Client: What chemical problem does this site on the Aeropyrum metal-dependent protease pose?

Consultant: The site is mostly helical and mixes aromatic and aliphatic side chains with arginines and glutamates. A binder has to cover the greasy surface while accommodating the charges beside it.

Client: Here is the target: MLGWCTLAARGAVVDLVAEARRCGGVFAAIVTALRRARVGDRIRFVYEGGQEGEVRLTLERLSELGMVEIVSLGGGEAVVTKRG

And here is the starting design, a 94-residue minibinder: DEKLKKQLIDLIADVAIRQALLSLAQEEGASEEEIKELEKKLDEALKEMDEFVKKNPSEKLIRISKDFKKIYEDFKKGIKPGFQYKDLQKLQNQ

In silico complex, binder last:
Amino acid sequence: MLGWCTLAARGAVVDLVAEARRCGGVFAAIVTALRRARVGDRIRFVYEGGQEGEVRLTLERLSELGMVEIVSLGGGEAVVTKRG
Amino acid sequence: DEKLKKQLIDLIADVAIRQALLSLAQEEGASEEEIKELEKKLDEALKEMDEFVKKNPSEKLIRISKDFKKIYEDFKKGIKPGFQYKDLQKLQNQ
């Protein structure tokens, strides 16, 4: 079954502290945001320190898969560009 | 051995990502063409994970793969909304 979350945010900022609670986790929130974005969109994820490991693993794998380019990551923020 | 475990966890995360993308596309009524491409990518990720374990058949890596497949089957049955980071943490703590 699918329907794990629906993000309203477009093209800019995803608050992972809030959206992870709605989506059942940081991983789900990130993947959903990327599904909704278009290639070339820049997305900024805002997270708290306890989430950094999850955010880093998820975005690094997405980058390795060619789905994002990581522009910056650290300090409670991650900026990516959607690539595929 | 810790390096190989990390590599396996990375491949497992890739499977989880591909499955989530497929599931979201299905929920949103994506075209048959998109669904087929996402299924192909998911199959490729699963094969890569399985081949990695075959090349590196330690008891630890085999157990991690087996535990992931149980979580993955629950996801496919709709028991869980999706693969989550806490599932990866369990595998990493093996």
């Amino acid at each position: 079954m699918l329907g794990w979350c629906t993000l309203a945010a477009r093209g800019a900022v995803v608050d992972l502290v809030a959206e992870a609670r709605r989506c059942g986790g940081v991983f789900a929130a990130i993947v959903t945001a990327l599904r909704r974005a278009r290639v070339g969109d820049r997305i900024r994820f805002v997270y708290e320190g306890g989430q950094e490991g999850e955010v880093r693993l998820t975005l690094e794998r997405l980058s390795e898969l060619g789905m994002v380019e990581i522009v910056s990551l650290g300090g409670g923020e991650a900026v990516v560009t959607k690539r595929g | 051995d810790e390096k190989l475990k990390k590599q396996l966890i990375d491949l497992i995360a890739d499977v989880a990502i591909r499955q989530a993308l497929l599931s979201l596309a299905q929920e949103e009524g994506a075209s048959e063409e998109e669904i087929k491409e996402l299924e192909k990518k998911l199959d490729e990720a699963l094969k890569e994970m399985d081949e990695f374990v075959k090349k590196n058949p330690s008891e630890k890596l085999i157990r991690i793969s087996k535990d992931f497949k149980k979580i993955y089957e629950d996801f496919k049955k709709g028991i869980k909304p999706g693969f989550q980071y806490k599932d990866l943490q369990k595998l990493q703590n093996q």

Consultant: All the structures and binding effects we discuss are inferred by computation, not observed.

Client: What does I17F do to the binder?

Consultant: Ile17, in its first helix, lies against target Phe27, Arg61, Leu62, Leu65 and Met67. The mutation is predicted to diminish binding sharply. No reliable pose emerges, perhaps because a rigid ring is too bulky for this enclosed spot.

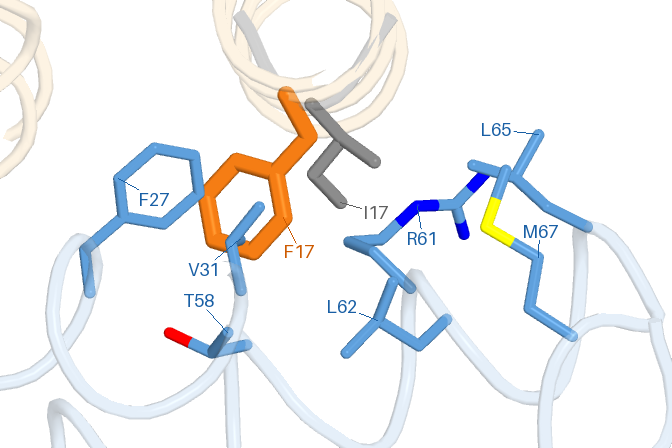
Binder mutation I17F is laid onto the earlier pose near target Phe27, Leu62 and Leu65, with the old side chain gray, the new one orange and target residues blue. Dashes in these pictures mark polar contacts in a single prediction; a bond that most other predictions lack is treated as absent in the text.

Client: What about E28I+A30N+E34M+F83M?

Consultant: Binder Glu28 forms salt bridges with target Arg35 and Arg36, and Glu34 with Arg35. In the binder's loops, Ala30 grazes Arg35 and Phe83 grazes target Phe27. This mutant ranks far lower, with no dependable pose. Losing both acids is a plausible cause, though no mutation is isolated.

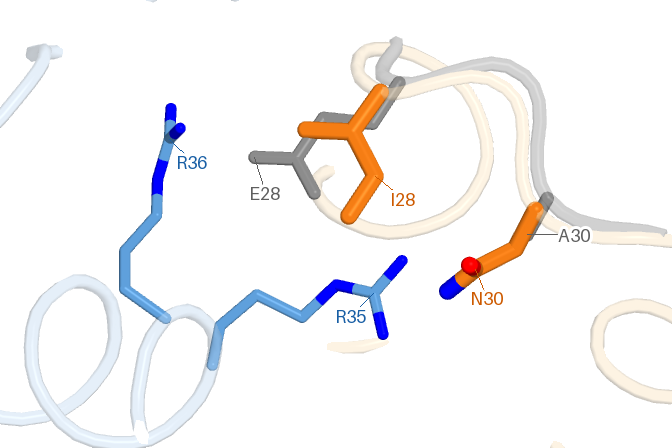
E28I and A30N are overlaid on the earlier pose beside target Arg35 and Arg36.

Client: And D14M+A16F+A20Y+A30Q?

Consultant: Binder Asp14 pairs with target Arg61 and touches Leu65. Ala16 meets target Phe27, Ala20 meets Trp4 and Val31, and Ala30 brushes Arg35. Affinity is expected to be greatly reduced, and the placement is uncertain. Two new rings may crowd the helix face just as a salt bridge disappears.

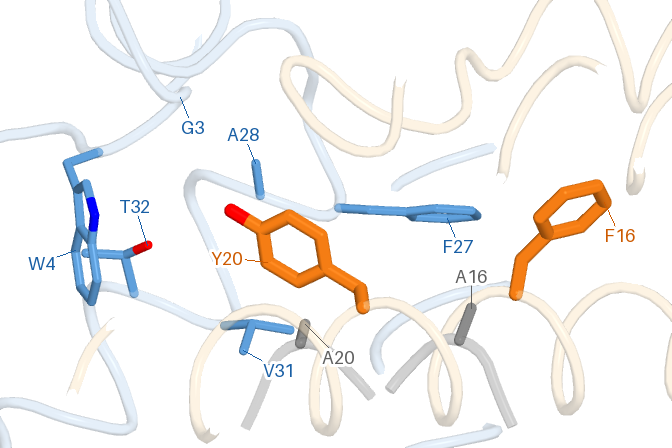
A20Y and A16F appear with target Trp4, Phe27 and Val31.

Client: How does D14Y+A16Y+E28D+Y85R fare?

Consultant: It alters the binder's Asp14 and Glu28 salt bridges, its Ala16 contact with target Phe27, and Tyr85, which rests on target Glu54 and Leu57. It comes out behind in the prediction. Without a trustworthy pose, I can only suggest that the shorter acid reaches poorly or that the other replacements disturb packing.

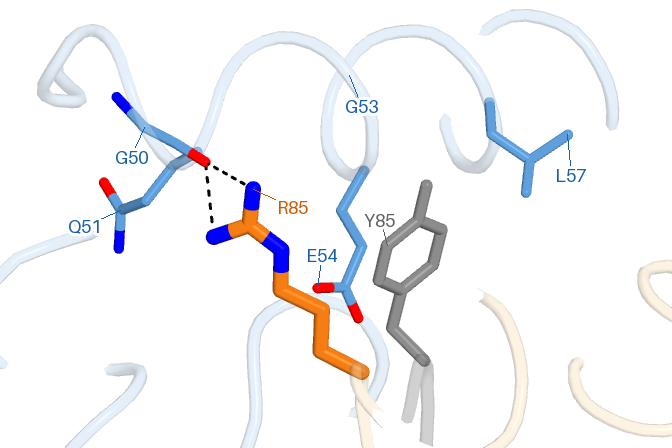
Y85R is shown near target Glu54 and Leu57.

Client: What happens with L24F+A25L+E27K+A30V?

Consultant: Binder Leu24 sits against target Trp4, Val31, Thr32 and Arg35. Binder Glu27 touches target Leu2, while Ala25 and Ala30 skim Arg35. Predicted binding is much diminished, and no pose is convincing. Added bulk and positive charge near the arginines could both contribute.

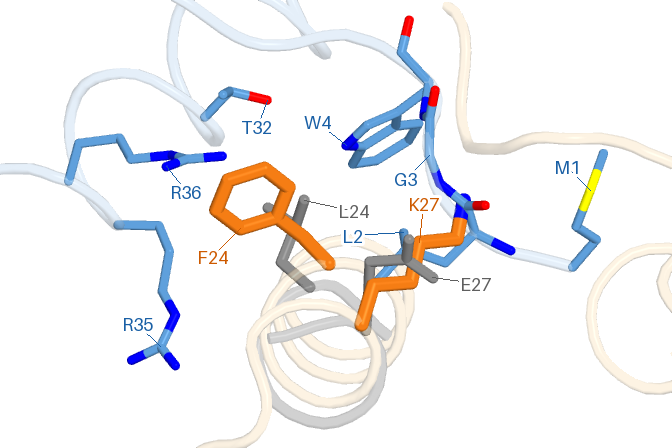
L24F and E27K are superimposed on the earlier pose near target Leu2, Trp4 and Arg35.

Client: And F83A alone?

Consultant: The binder's Phe83 has only glancing contact with target Phe27. The mutant ranks far lower and lacks a credible pose. That faint contact doesn't explain the loss; possibly the ring supports the binder's own loop.

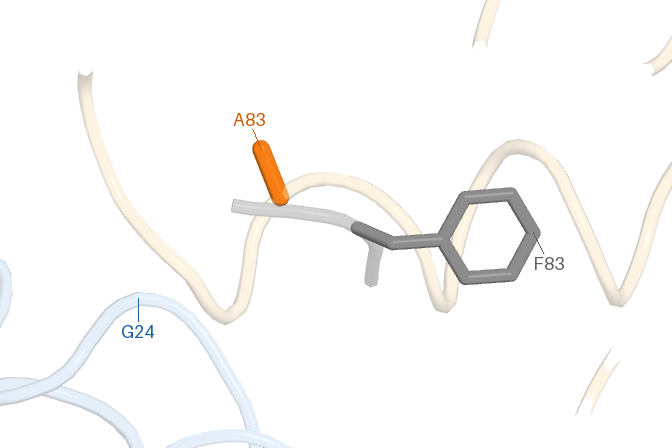
F83A is laid onto the earlier pose near target Gly24.

Client: What about L88Y?

Consultant: Leu88, in the binder's fourth helix, just reaches target Leu57. The mutation is predicted to boost binding. Tyr88 settles against Leu57, and binder Phe75 gains contact with target Trp4. The longer side chain probably closes a gap. This becomes the best design so far, and mutants now build on it.

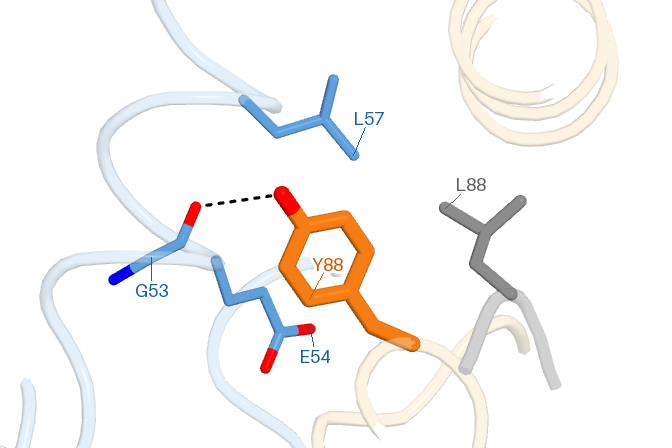
L88Y is shown with target Gly53, Glu54 and Leu57.

Client: How about A16P+L21Q+L24Y+E27R?

Consultant: Binder Ala16 touches target Phe27, Leu21 covers Val31 and Met67, and Leu24 meets Trp4, Val31, Thr32 and Arg35. Binder Glu27 now touches target Met1. The mutant falls far behind in the prediction, with no reliable placement. Proline may distort the helix, and glutamine may suit its greasy neighbours poorly.

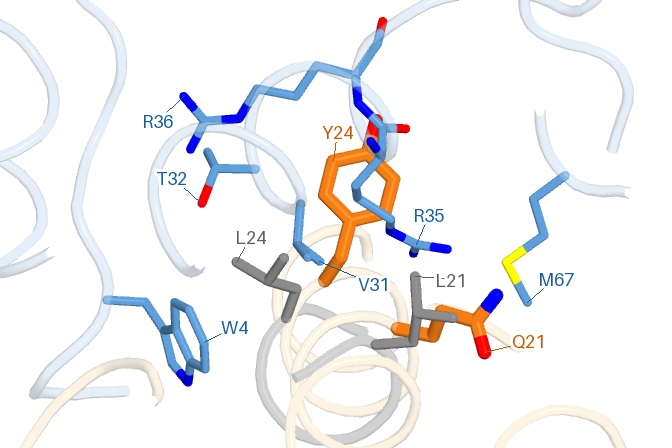
L24Y and L21Q are overlaid on the earlier pose near target Trp4, Val31, Arg35 and Met67.

Client: And Q7E+E27S+F75L+Q92A?

Consultant: Binder Glu27 and Phe75 contact target Met1 and Trp4 respectively; neither glutamine has a lasting partner. These mutations are expected to reduce affinity. Ser27 only brushes Trp4, Leu75 loses it, and binder Ala16 leaves target Phe27. Thinner packing is a likely reason.

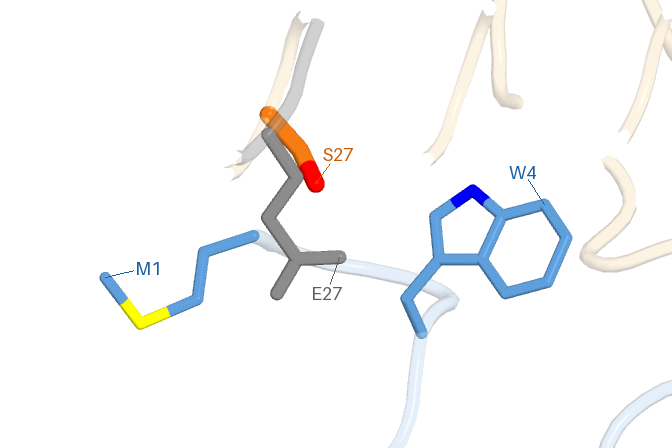
E27S appears beside target Met1 and Trp4.

Client: What does A13F+Y85M do?

Consultant: Binder Ala13 touches target Leu57, and Tyr85 lies on Glu54, with a backbone hydrogen bond to it. The pair is expected to enhance affinity. Phe13 spans target Phe27, Leu57, Thr58 and Arg61, while Met85 keeps the hydrogen bond and contacts Gly53, Glu54 and Leu57. This broader coverage seems to outweigh the contacts lost at binder Ala16 and Phe75. Both mutations carry forward, sharing the credit.

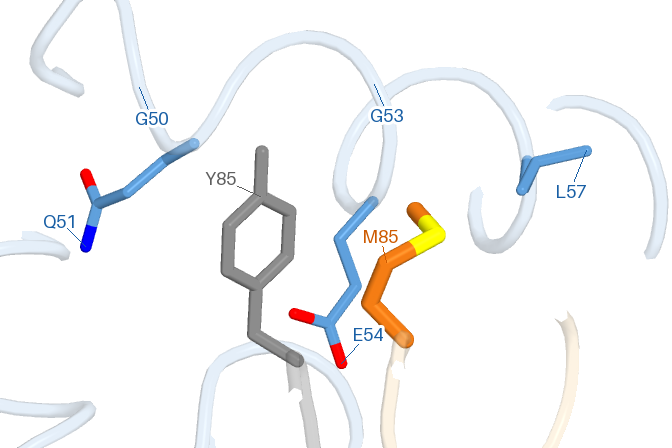
Y85M is shown near target Gly53, Glu54 and Leu57.

Client: What about D1S+D10K?

Consultant: Binder Asp1 has no stable target contact, while Asp10 forms a salt bridge with target Arg61. The mutant ranks lower. Ser1 remains unengaged, and Lys10 puts a positive charge beside Arg61, so in this pose attraction probably turns into repulsion.

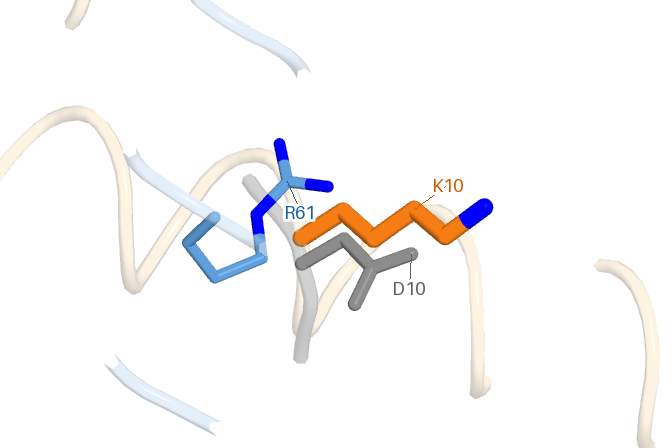
D10K is shown beside target Arg61.

Client: And P81S?

Consultant: The binder's loop residue Pro81 rests on target Gly24 and Ala28. Predicted binding is essentially unchanged. Ser81 keeps neither contact, suggesting they contribute little. The best design so far retains proline.

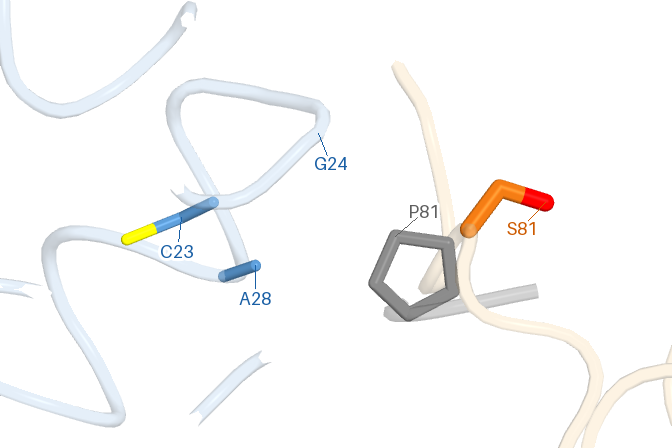
P81S appears with target Cys23, Gly24 and Ala28.

Client: How does A20V fare?

Consultant: Binder Ala20 now sits against target Phe27. The mutation is predicted to diminish binding greatly. Val20 touches Phe27 and Val31, and binder Ala16 regains Phe27, so the contacts don't explain it. Valine's branching close to the backbone may fit this helical position badly.

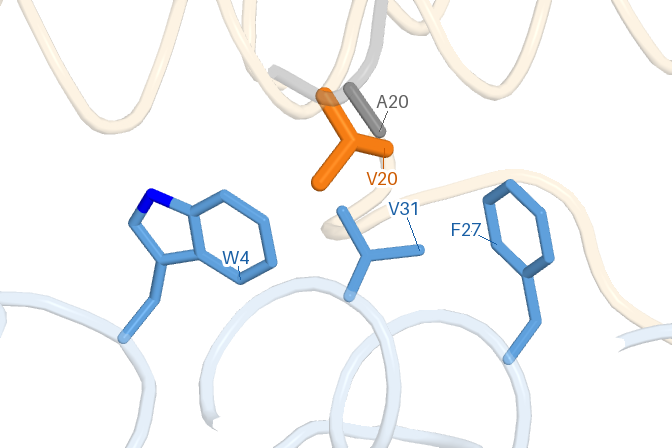
A20V is shown among target Trp4, Phe27 and Val31.

Client: What about F83V+Y88F?

Consultant: Binder Phe83 by now leans on target Phe27, and Tyr88 on Leu57. The pair comes out far behind in the prediction. Val83 scarcely reaches Phe27, Phe88 has no persistent contact, and binder Ile17 loses target Arg61. Shortening either side chain could be responsible.

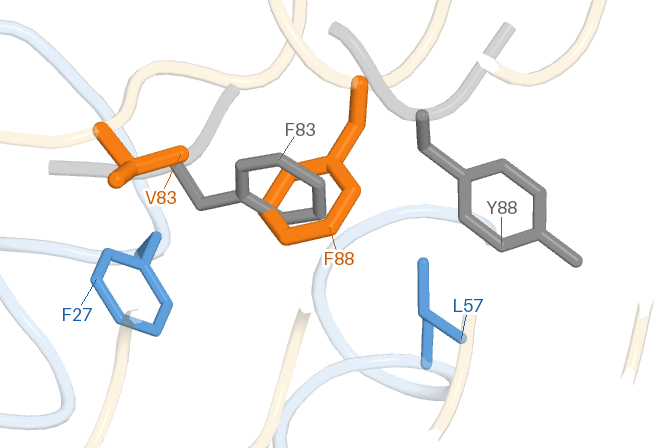
F83V and Y88F appear with target Phe27 and Leu57.

Client: And I17V+A20H+S23N+L24K?

Consultant: Binder Ile17 contacts target Phe27, Arg61, Leu62 and Leu65. Ala20 touches Phe27, Leu24 meets Thr32 and Arg35, and Ser23 has no steady partner. This mutant ranks higher and becomes the best design so far.

The pose shifts. His20 fits against target Phe27, Ala28 and Val31, hydrogen bonding to Thr32 and the Ala28 backbone. Val17 meets Phe27, Leu62 and Met67, and Asn23 stays free. Lys24 lies along Cys5, Thr32 and Arg35, though near Arg36's like charge. Binder Phe13 trades Leu57 and Thr58 for Leu62, Asp10 moves from Arg61 toward target Glu64, and binder Lys6 approaches Arg61. The new hydrogen bonds may outweigh these awkward charges, but the four mutations can't be separated.

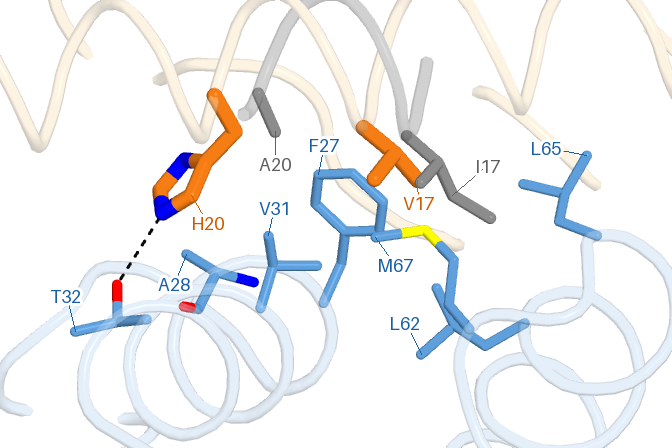
I17V and A20H are shown with target Phe27, Ala28, Val31, Thr32, Leu62 and Met67.

Client: What does D10K+D14N do?

Consultant: Binder Asp10 is now close to the like charge of target Glu64, and Asp14 touches Leu65. The pair is predicted to boost binding and carries forward. Both new residues rest on Leu65, and binder Lys6 no longer crowds target Arg61. Relief of repulsion is the likely reason. Lys10 previously faced Arg61 in a lower-ranking mutant, so its value appears to depend on the pose, though the accompanying mutation also differs.

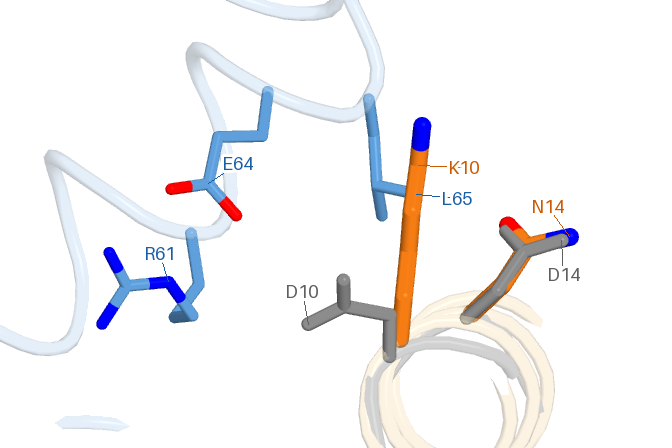
D10K and D14N appear near target Arg61, Glu64 and Leu65.

Client: How about K24L+D43N?

Consultant: Binder Lys24 lies along target Thr32 and Arg35, while Asp43, in the second helix, has no regular target contact. Expected affinity is sharply reduced. Leu24 keeps both contacts and Asn43 gains none. Elsewhere, binder His20 loses target Phe27 and Met85 loses Thr58, but Phe13 gains Thr58, Val17 gains Val31 and Lys80 gains Trp4. That reshuffling doesn't clearly explain the drop.

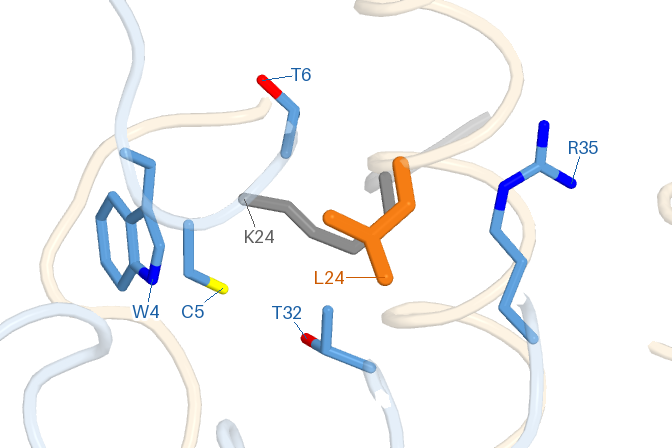
K24L is shown near target Trp4, Thr32 and Arg35.

Client: And E28R?

Consultant: Binder Glu28 still bridges target Arg35 and Arg36. The mutant ranks far lower. Arg28 brings like charge up to Arg35, while binder Val17 loses target Leu62 and Lys24 loses Thr32. Reversing the charge probably loosens the helix's hold.

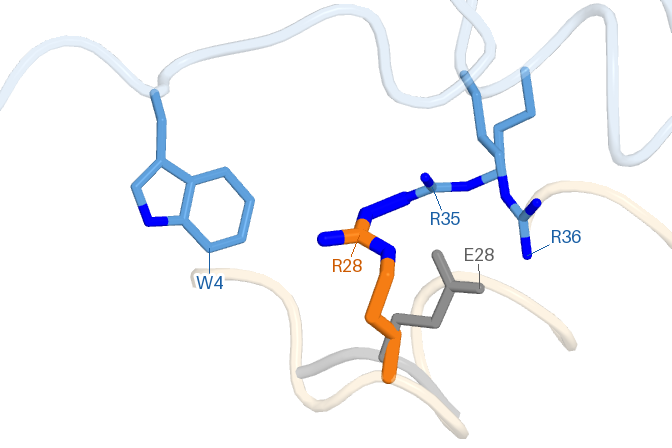
E28R appears with target Trp4, Arg35 and Arg36.

Client: What about Y88H?

Consultant: Binder Tyr88 rests against target Leu57 and Arg61. The mutation is predicted to diminish binding severely. The pose changes, and His88 finds no lasting contact. Since leucine and phenylalanine also engaged poorly here, tyrosine's reach may be what matters.

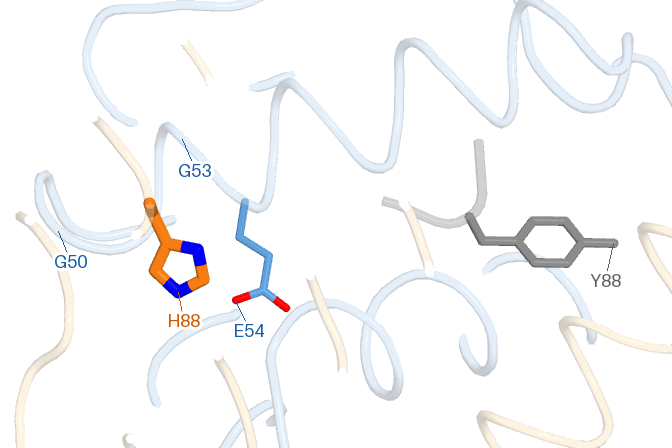
Y88H is shown near target Gly50, Gly53 and Glu54, with the old binder laid onto the new pose.

Client: Which design is best overall?

Consultant: The one carrying D10K+A13F+N14's parent change D14N+I17V+A20H+S23N+L24K+Y85M+L88Y. It ranks far higher than the start, with a confidently predicted interface. Its sequence is: DEKLKKQLIKLIFNVAVRQHLLNKAQEEGASEEEIKELEKKLDEALKEMDEFVKKNPSEKLIRISKDFKKIYEDFKKGIKPGFQMKDYQKLQNQ

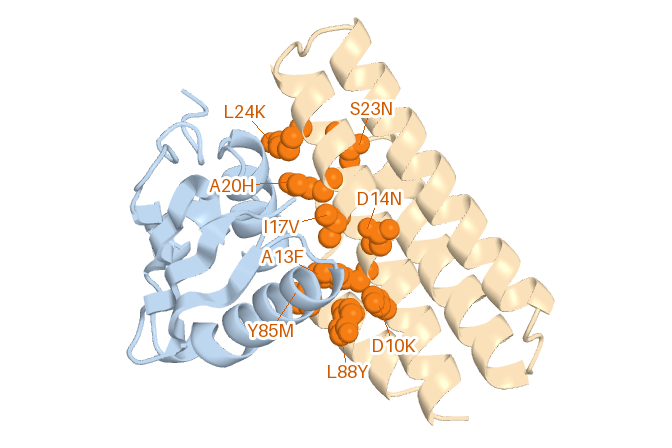
The final complex shows the target in pale blue and the binder in pale orange, with side chains that differ from the start as orange spheres.

Client: So what does this target want from a binder?

Consultant: The predictions favor a helix covering target Phe27, Leu62, Leu65 and Met67 with an aromatic ring at binder position 13 and a compact aliphatic residue at 17. Histidine at 20 combines packing with hydrogen bonds, while Leu21 and Lys24 lie against target Arg35. Acids at 28 and 34 pair with the target arginines, most clearly usefully at 28. Alongside, binder Phe83, Met85 and Tyr88 cover target Phe27, Glu54, Leu57 and Arg61. Several of these choices are supported only in combination.

The predictions argue against phenylalanine at 17, valine at 20, arginine at 28, and shrinking 83 or 88. At 10, they favor whichever charge suits the target neighbour in the current pose.